The starting design is an 85-residue helical minibinder that lies against a response regulator from Microvirga massiliensis, using its second and third helices and the loop between them. All structures and binding effects here are model predictions, not experimental findings.

Target sequence: MLAKSRVLVAEDEPLTALDIAATIRENGGEVLGPAAGVSEALDLVAGSQVDGAILDCKLRDGEITPVAEALLGRDVPVVLHTDRPMPLRLQGHANELPLFHKPTGSFVLARRPAQCILEEQTRRSVTMSPLQPSGRW

Starting binder sequence: SEERRRRLRREALEEAGRKAQRLAERAERSGSREVRELAPEAHFMIRIFARLAPALGDVDERMIRRALDQFERLAERFEREVARQ

Predicted complex (target, then binder):
């Protein structure tokens, strides 16, 4: 059996974080975190193999930019899941950063970001294919 | 002990789930639209807590506490809306 895909979740809203984490586990992935802060997420990136990431653009201690840059520098697929604009420094990477907008005023399970990152892990294990709804991989 | 802490967390989630179920039922029976509109959030929490219970060892304790705090804030909102009626 191949090792489980290890997916970092960085999200400081607790129910959203737990929803995403549950969806990853239910699809056979392993969750790193969820991390509620940038410093915590950076520690996980430094201390663990990360195969994919679902990141909010802003956490309680700052913008997600250093986490995203570290992962992109390691050729790790990253998906943004946020109700905030993409940080300015990440806009040059927009082709590498699919973005899913959080809904407002509803309590909907956030399945799409988890599905997107796990589907990308499958594509990379077979062959590189172009593919995403709001950016290019 | 880690086993004791995990048991206490499970018990807290189960209690919060029961309270959320009772809140949803009270909200759904209310004559007030503002109160009834709190039920979907309670149902969402019930579903998340149920999905979290079998995975407690995989989740940071601080995130669990923040989720329980979020339920307590919903319960406070519920009582405030009821008091306005």
């Amino acid at each position: 059996m191949l090792a489980k895909s290890r997916v970092l979740v960085a999200e400081d809203e607790p129910l959203t974080a737990l929803d995403i984490a549950a969806t990853i586990r239910e699809n056979g992935g392993e969750v790193l975190g969820p991390a509620a802060g940038v410093s915590e997420a950076l520690d996980l990136v430094a201390g663990s193999q990360v195969d994919g990431a679902i990141l909010d653009c802003k956490l309680r201690d700052g913008e997600i930019t250093p986490v995203a840059e570290a992962l992109l520098g390691r050729d790790v697929p990253v998906v943004l899941h946020t109700d905030r604009p993409m940080p300015l420094r990440l806009q040059g990477h927009a082709n590498e950063l699919p973005l899913f907008h959080k809904p407002t005023g509803s309590f909907v399970l956030a399945r799409r970001p988890a599905q997107c990152i796990l589907e990308e892990q499958t594509r990379r294990s077979v062959t590189m294919s172009p593919l995403q709804p709001s950016g290019r991989w | 002990s880690e086993e004791r802490r995990r048991r206490l967390r499970r018990e807290a989630l189960e209690e919060a789930g029961r309270k959320a179920q009772r809140l949803a039922e009270r909200a759904e029976r209310s004559g007030s639209r503002e109160v009834r509109e709190l039920a979907p959030e309670a149902h969402f929490m019930i579903r998340i807590f149920a999905r979290l219970a079998p995975a407690l060892g995989d989740v940071d304790e601080r995130m669990i506490r923040r989720a329980l705090d979020q339920f307590e804030r919903l319960a406070e909102r519920f009582e405030r809306e009821v008091a306005r009626q």

On binder helix 2, Phe44, Met45, Ile48 and Leu52 cover a nonpolar patch formed by target Leu15, Leu18, Phe107 and Leu109, while binder Arg51 pairs with target Asp19 and Glu26. The loop passes target Arg25, and helix 3 rests near target Pro14. Each binder mutant is compared with its parent sequence, the best design so far.

## Mutant 1: P40R and R66F

Binder Pro40 grazes target Phe107, while Arg66 hydrogen-bonds to the backbone of target Asp12 and rests on Pro14. What do P40R and R66F do together?

Result: The mutant ranks far worse and has no reliable pose. Phenylalanine cannot supply arginine's hydrogen bond, which may contribute, but the two mutations cannot be judged separately.

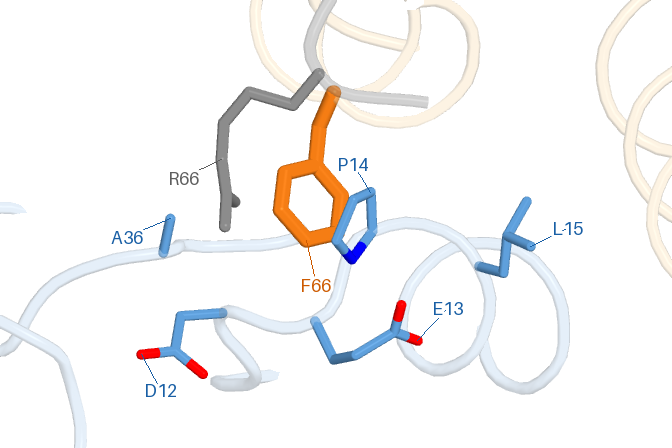
R66F laid onto the parent's pose near target Asp12, Glu13, Pro14 and Leu15, with the old side chain gray, the new one orange and target residues blue. Here and below, any dashes link polar atoms that lie close in one sampled model; some don't hold up in repeat predictions, and the text doesn't count them.

## Mutant 2: Q70L

Gln70, on binder helix 3, hydrogen-bonds to target Glu13 and touches Leu15. How does Q70L fare?

Result: Computed binding goes down. Leu70 contacts target Leu15 and Phe107, but the pose shifts and helix 2 loses contacts, including binder Phe44 with target Leu109. The polar glutamine may help position the binder.

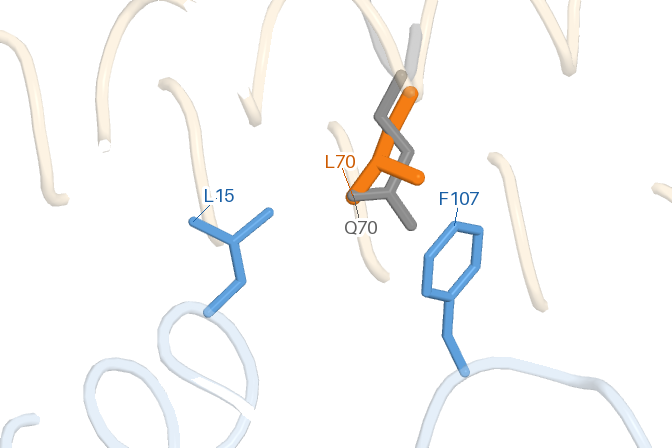
Q70L beside target Leu15 and Phe107, with the parent laid onto the new pose.

## Mutant 3: M45F and Q70Y

Binder Met45 and Gln70 both touch target Leu15, and the glutamine also bonds to target Glu13. What happens when M45F and Q70Y make both aromatic?

Result: The calculation strongly disfavors the pair and cannot place the binder with confidence. The rings may crowd target Leu15, though either mutation could be responsible.

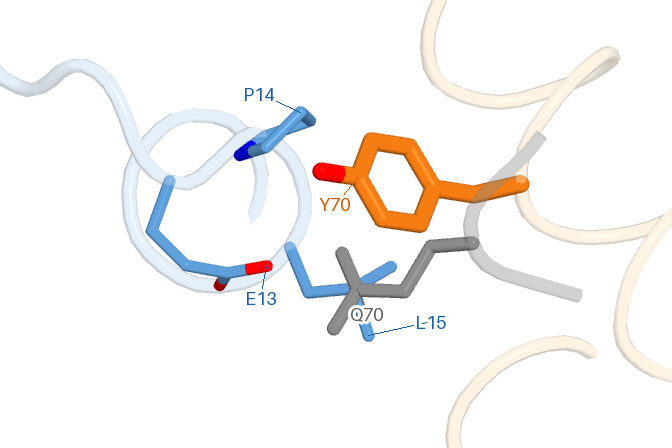
Q70Y near target Glu13, Pro14 and Leu15.

## Mutant 4: A50G

Ala50, on binder helix 2, has no consistent contact with the target. What is the effect of A50G?

Result: The ranking is essentially unchanged, and the parent sequence stays. Gly50 makes no steady contact either. The hydrogen bond from binder Asp58's backbone to target Arg25 disappears at little apparent cost.

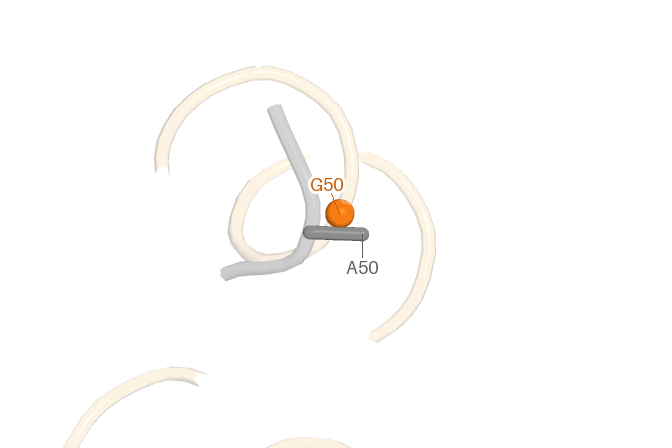
A50G, with no target residue near enough to draw.

## Mutant 5: I48R and R51H

Binder Ile48 sits against target Leu15, Leu18 and Asp19. Binder Arg51 forms salt bridges with target Asp19 and Glu26 and a hydrogen bond with Thr23. How do I48R and R51H compare?

Result: This mutant comes out far behind in the prediction, without a dependable pose. Placing a charge against leucines and removing salt bridges could each be costly, but their shares are unknown.

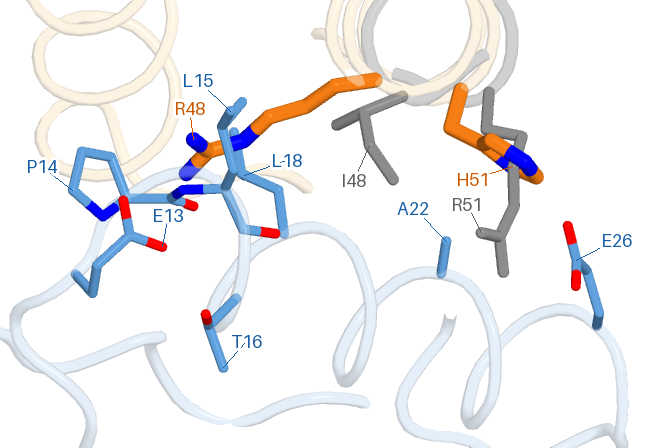
I48R and R51H laid onto the parent's pose near target Leu15, Leu18, Ala22 and Glu26.

## Mutant 6: R47D

Arg47, on binder helix 2, only brushes target Phe107. What follows when R47D reverses its charge?

Result: The mutation is predicted to destabilize the complex. The binder adopts a different pose, with its Asp47 against target Pro14. A negative charge may be poorly suited to a surface carrying acids such as target Asp19.

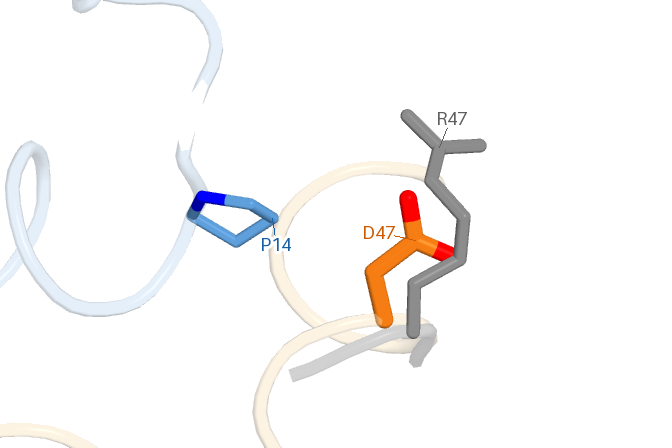
R47D beside target Pro14, with the parent laid onto the new pose.

## Mutant 7: F44M

Phe44, on binder helix 2, nestles among target Leu15, Phe107 and Leu109. Where does F44M rank?

Result: It ranks far worse. Met44 touches the same residues, so contacts alone do not explain the drop. A broad, rigid ring probably fills this site better than a flexible chain.

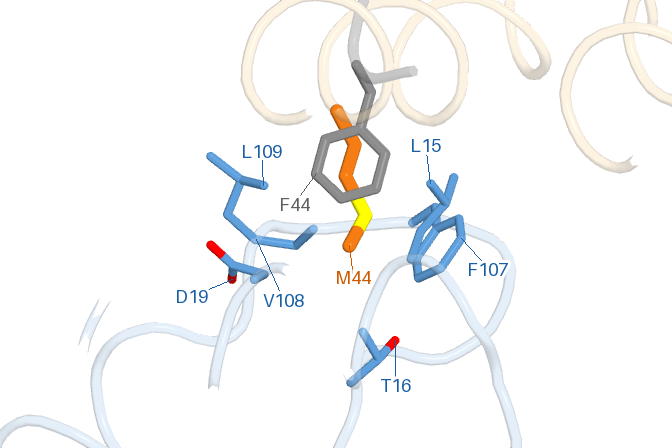
F44M among target Leu15, Phe107, Val108 and Leu109.

## Mutant 8: A55M and M63L

Ala55, in the binder loop, touches target Arg25. Met63, on binder helix 3, contacts target Pro14, Ala17, Leu18 and Pro34. What comes of combining A55M and M63L?

Result: The pair comes out ahead in the prediction, and both mutations enter the parent sequence. Leu63 keeps the same partners, while Met55 spreads across target Ala21, Ala22 and Arg25. Binder Asp58 loses its backbone bond to that arginine. The added nonpolar coverage is a plausible benefit, though this mutant isolates neither mutation.

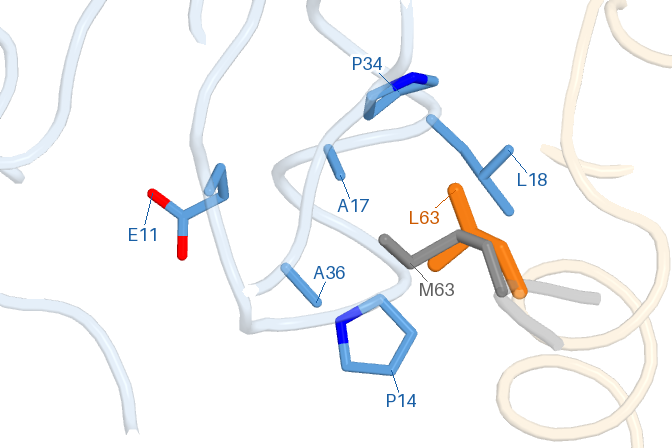
M63L among target Pro14, Ala17, Leu18 and Pro34.

## Mutant 9: Q70I

Binder Gln70 still bonds to target Glu13 and touches Leu15. How does the calculation treat Q70I?

Result: It is disfavored. Ile70 scarcely reaches either residue, and the pose shifts. Binder Arg47 gains a salt bridge with target Asp19, but binder Phe44 leaves target Phe107 and Leu109 for Thr16 and Asp19. Losing the glutamine seems again to disturb helix 2.

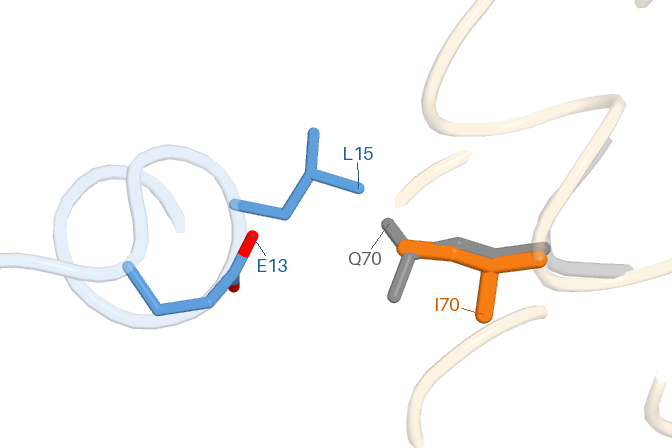
Q70I near target Glu13 and Leu15, with the parent laid onto the new pose.

## Mutant 10: Q70L

With binder Gln70 against target Glu13 and Leu15, what does Q70L do in the updated parent sequence?

Result: The mutant ranks worse. Leu70 meets target Phe107 in a shifted pose. Despite some new contacts, binder Glu41, Phe44 and Met45 lose target Phe107, Leu109 and Leu15, respectively. This supports a positioning role for glutamine.

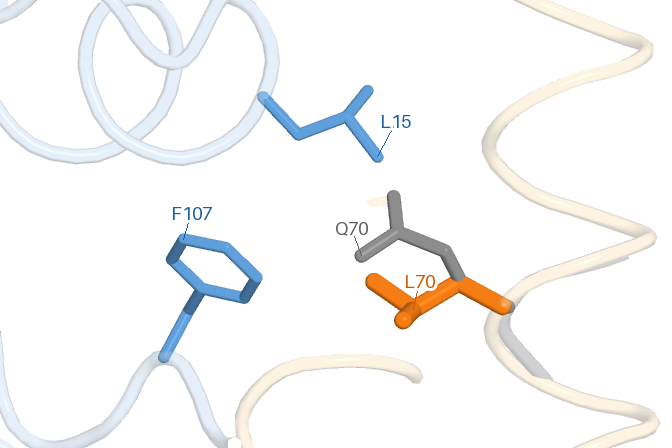
Q70L near target Leu15 and Phe107, with the parent laid onto the new pose.

## Mutant 11: R51L

Binder Arg51 bridges to target Asp19 and Glu26, bonds to Thr23 and the Asp19 backbone, and touches Ala22. It also lies near the like-charged target Arg111. What does R51L do?

Result: Computed binding falls sharply, and no trustworthy pose emerges. Leucine can make none of these polar interactions, which apparently outweigh any repulsion from target Arg111.

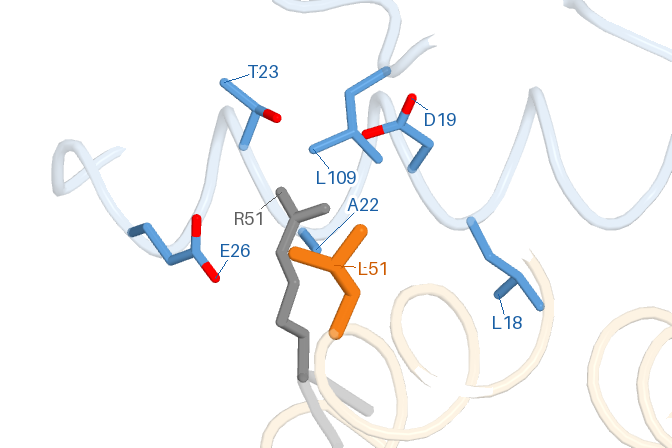
R51L laid onto the parent's pose near target Asp19, Ala22, Thr23 and Glu26.

## Mutant 12: F49Y

Phe49, on binder helix 2, makes only glancing contact with target Leu15. What happens when F49Y adds a hydroxyl?

Result: The calculation favors it, and Tyr49 joins the parent sequence. Its contact with target Leu15 remains marginal, while binder Gln70 gains a hydrogen bond to that leucine's backbone. The benefit may be indirect.

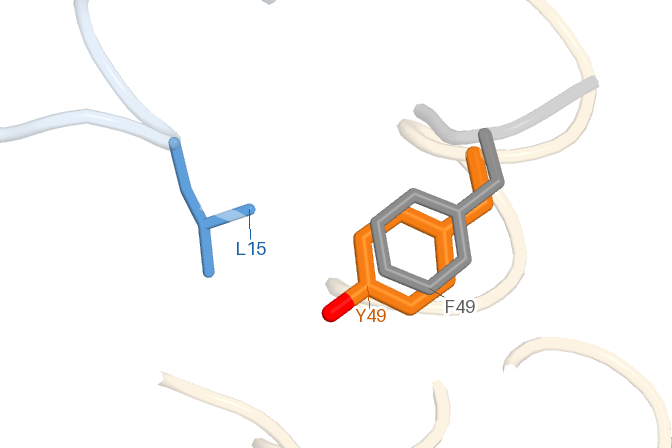
F49Y beside target Leu15.

## Mutant 13: M55A

Binder Met55 lies across target Ala21, Ala22 and Arg25. How does M55A, which restores the original residue, fare?

Result: It ranks far worse, so Met55 stays. Ala55 holds no steady contact, and other interactions vanish, including the bond from binder Pro54's backbone to target Arg25. This isolates a contribution from methionine, whose length probably anchors the loop on the target helix.

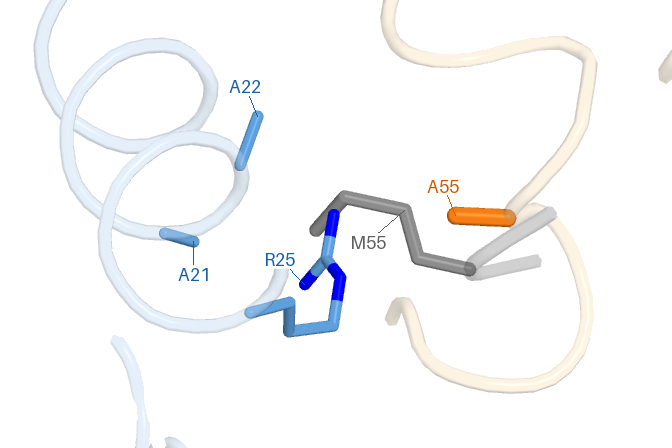
M55A near target Ala21, Ala22 and Arg25.

## Mutant 14: A50G

Binder Ala50 still lacks a steady target contact. What does A50G do alongside binder Tyr49, Met55 and Leu63?

Result: Here it is predicted to stabilize the complex and is carried forward. Gly50 gains no contact, but binder Arg51 no longer sits close to target Arg111. A small helix adjustment may ease repulsion. Since A50G is neutral in the starting design, any such effect seems to depend on the surrounding sequence.

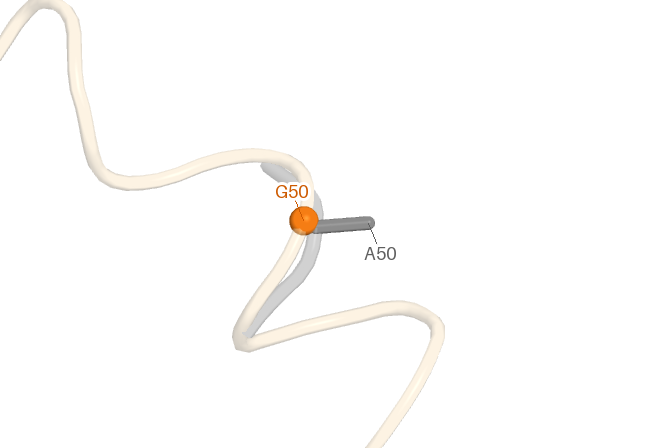
A50G, with no target residue within drawing range.

## Mutant 15: R66L

Binder Arg66 bonds to the backbone of target Asp12 and touches Pro14, close to the positive charge of target Arg60. What is the effect of R66L?

Result: The mutant comes out behind in the prediction. Leu66 contacts target Pro14 and Leu18, but the pose shifts and binder Ile48 leaves target Leu15. The arginine's hydrogen bond may be worth more than relief from repulsion.

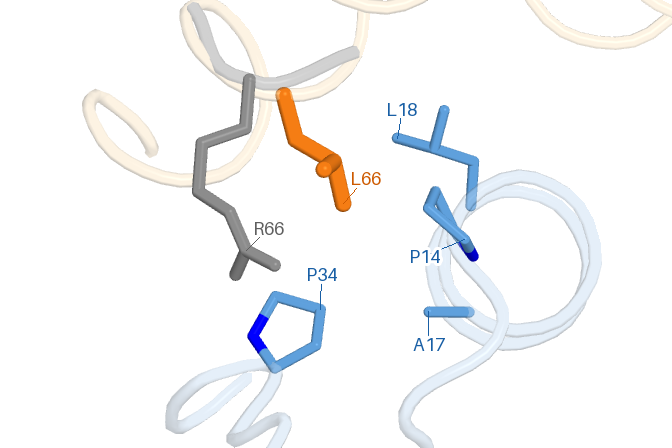
R66L near target Pro14, Ala17, Leu18 and Pro34, with the parent laid onto the new pose.

## Mutant 16: M45Q

Met45, on binder helix 2, leans on target Leu15. Where does the similarly sized M45Q rank?

Result: It ranks worse, although Gln45 keeps the contact. A polar amide is probably a poorer partner for leucine than methionine's nonpolar chain.

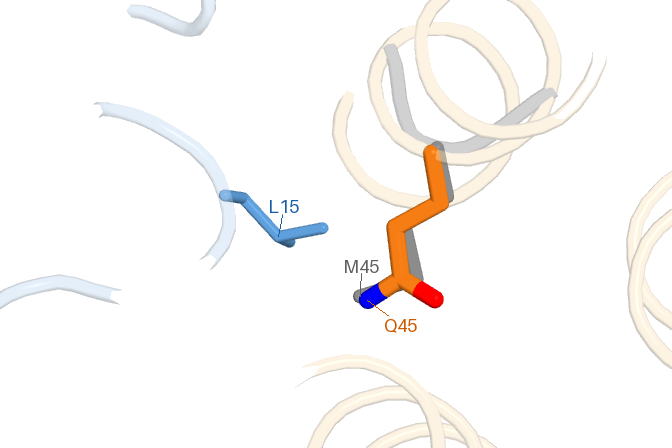
M45Q beside target Leu15.

## Mutant 17: V59L

Val59, in the binder loop, now rests on target Pro34. What follows when V59L lengthens it?

Result: Computed binding stays about level, and the parent sequence is kept. Leu59 touches target Leu18 instead, and binder Leu63 loses target Ala17 while binder Arg51 again nears target Arg111. The changes seem to balance.

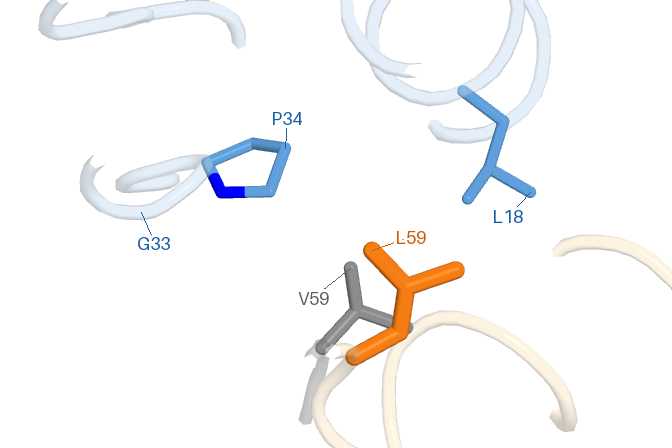
V59L near target Leu18, Gly33 and Pro34.

## Mutant 18: I48V

Binder Ile48 now contacts target Leu15, Asp19 and Leu109. What does trimming it with I48V do?

Result: The two rank about equally, so Ile48 remains. Val48 touches target Leu15, Leu18 and Asp19, suggesting that either branched nonpolar residue suits this site.

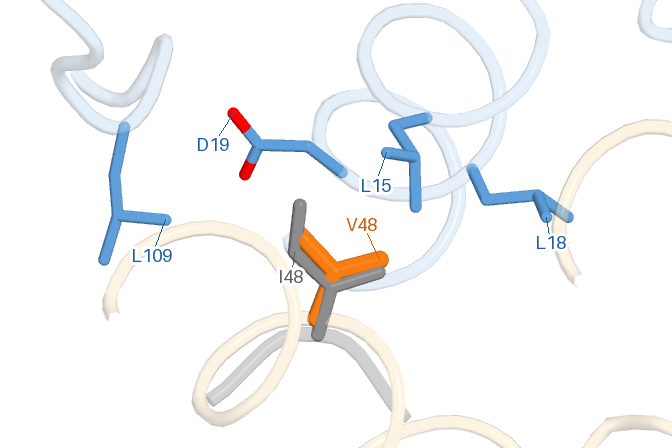
I48V among target Leu15, Leu18, Asp19 and Leu109.

## The resulting design

The best design overall is mutant 14, carrying F49Y, A50G, A55M and M63L. It ranks far better than the start, and its interface is predicted with confidence.

Final binder sequence: SEERRRRLRREALEEAGRKAQRLAERAERSGSREVRELAPEAHFMIRIYGRLAPMLGDVDERLIRRALDQFERLAERFEREVARQ

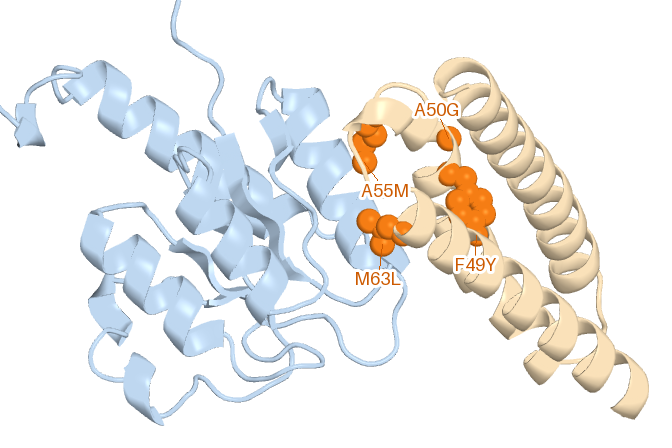
The final complex, with the target pale blue, the binder pale orange and side chains that differ from the start as orange spheres.

## What this target wants

The predictions favor nonpolar cover around target Leu15 and Leu18: an aromatic ring at binder position 44, methionine at 45, isoleucine or valine at 48, and valine or leucine at 59. Binder Leu52 and Leu63 extend that surface, and a long side chain such as methionine at 55 reaches target Ala21, Ala22 and Arg25.

Around this patch they favor polar binder residues: Arg51 facing target Asp19 and Glu26, Arg66 at the target Asp12 backbone, and Gln70, although its hydrogen bonds vary between models and are absent from the final one. Binder Tyr49 and Gly50 appear to help indirectly, the glycine only in the later sequence.

The calculations disfavor nonpolar replacements at binder positions 51, 66 and 70, an acid at 47, an amide at 45, methionine in place of the ring at 44, and shortening position 55 to alanine.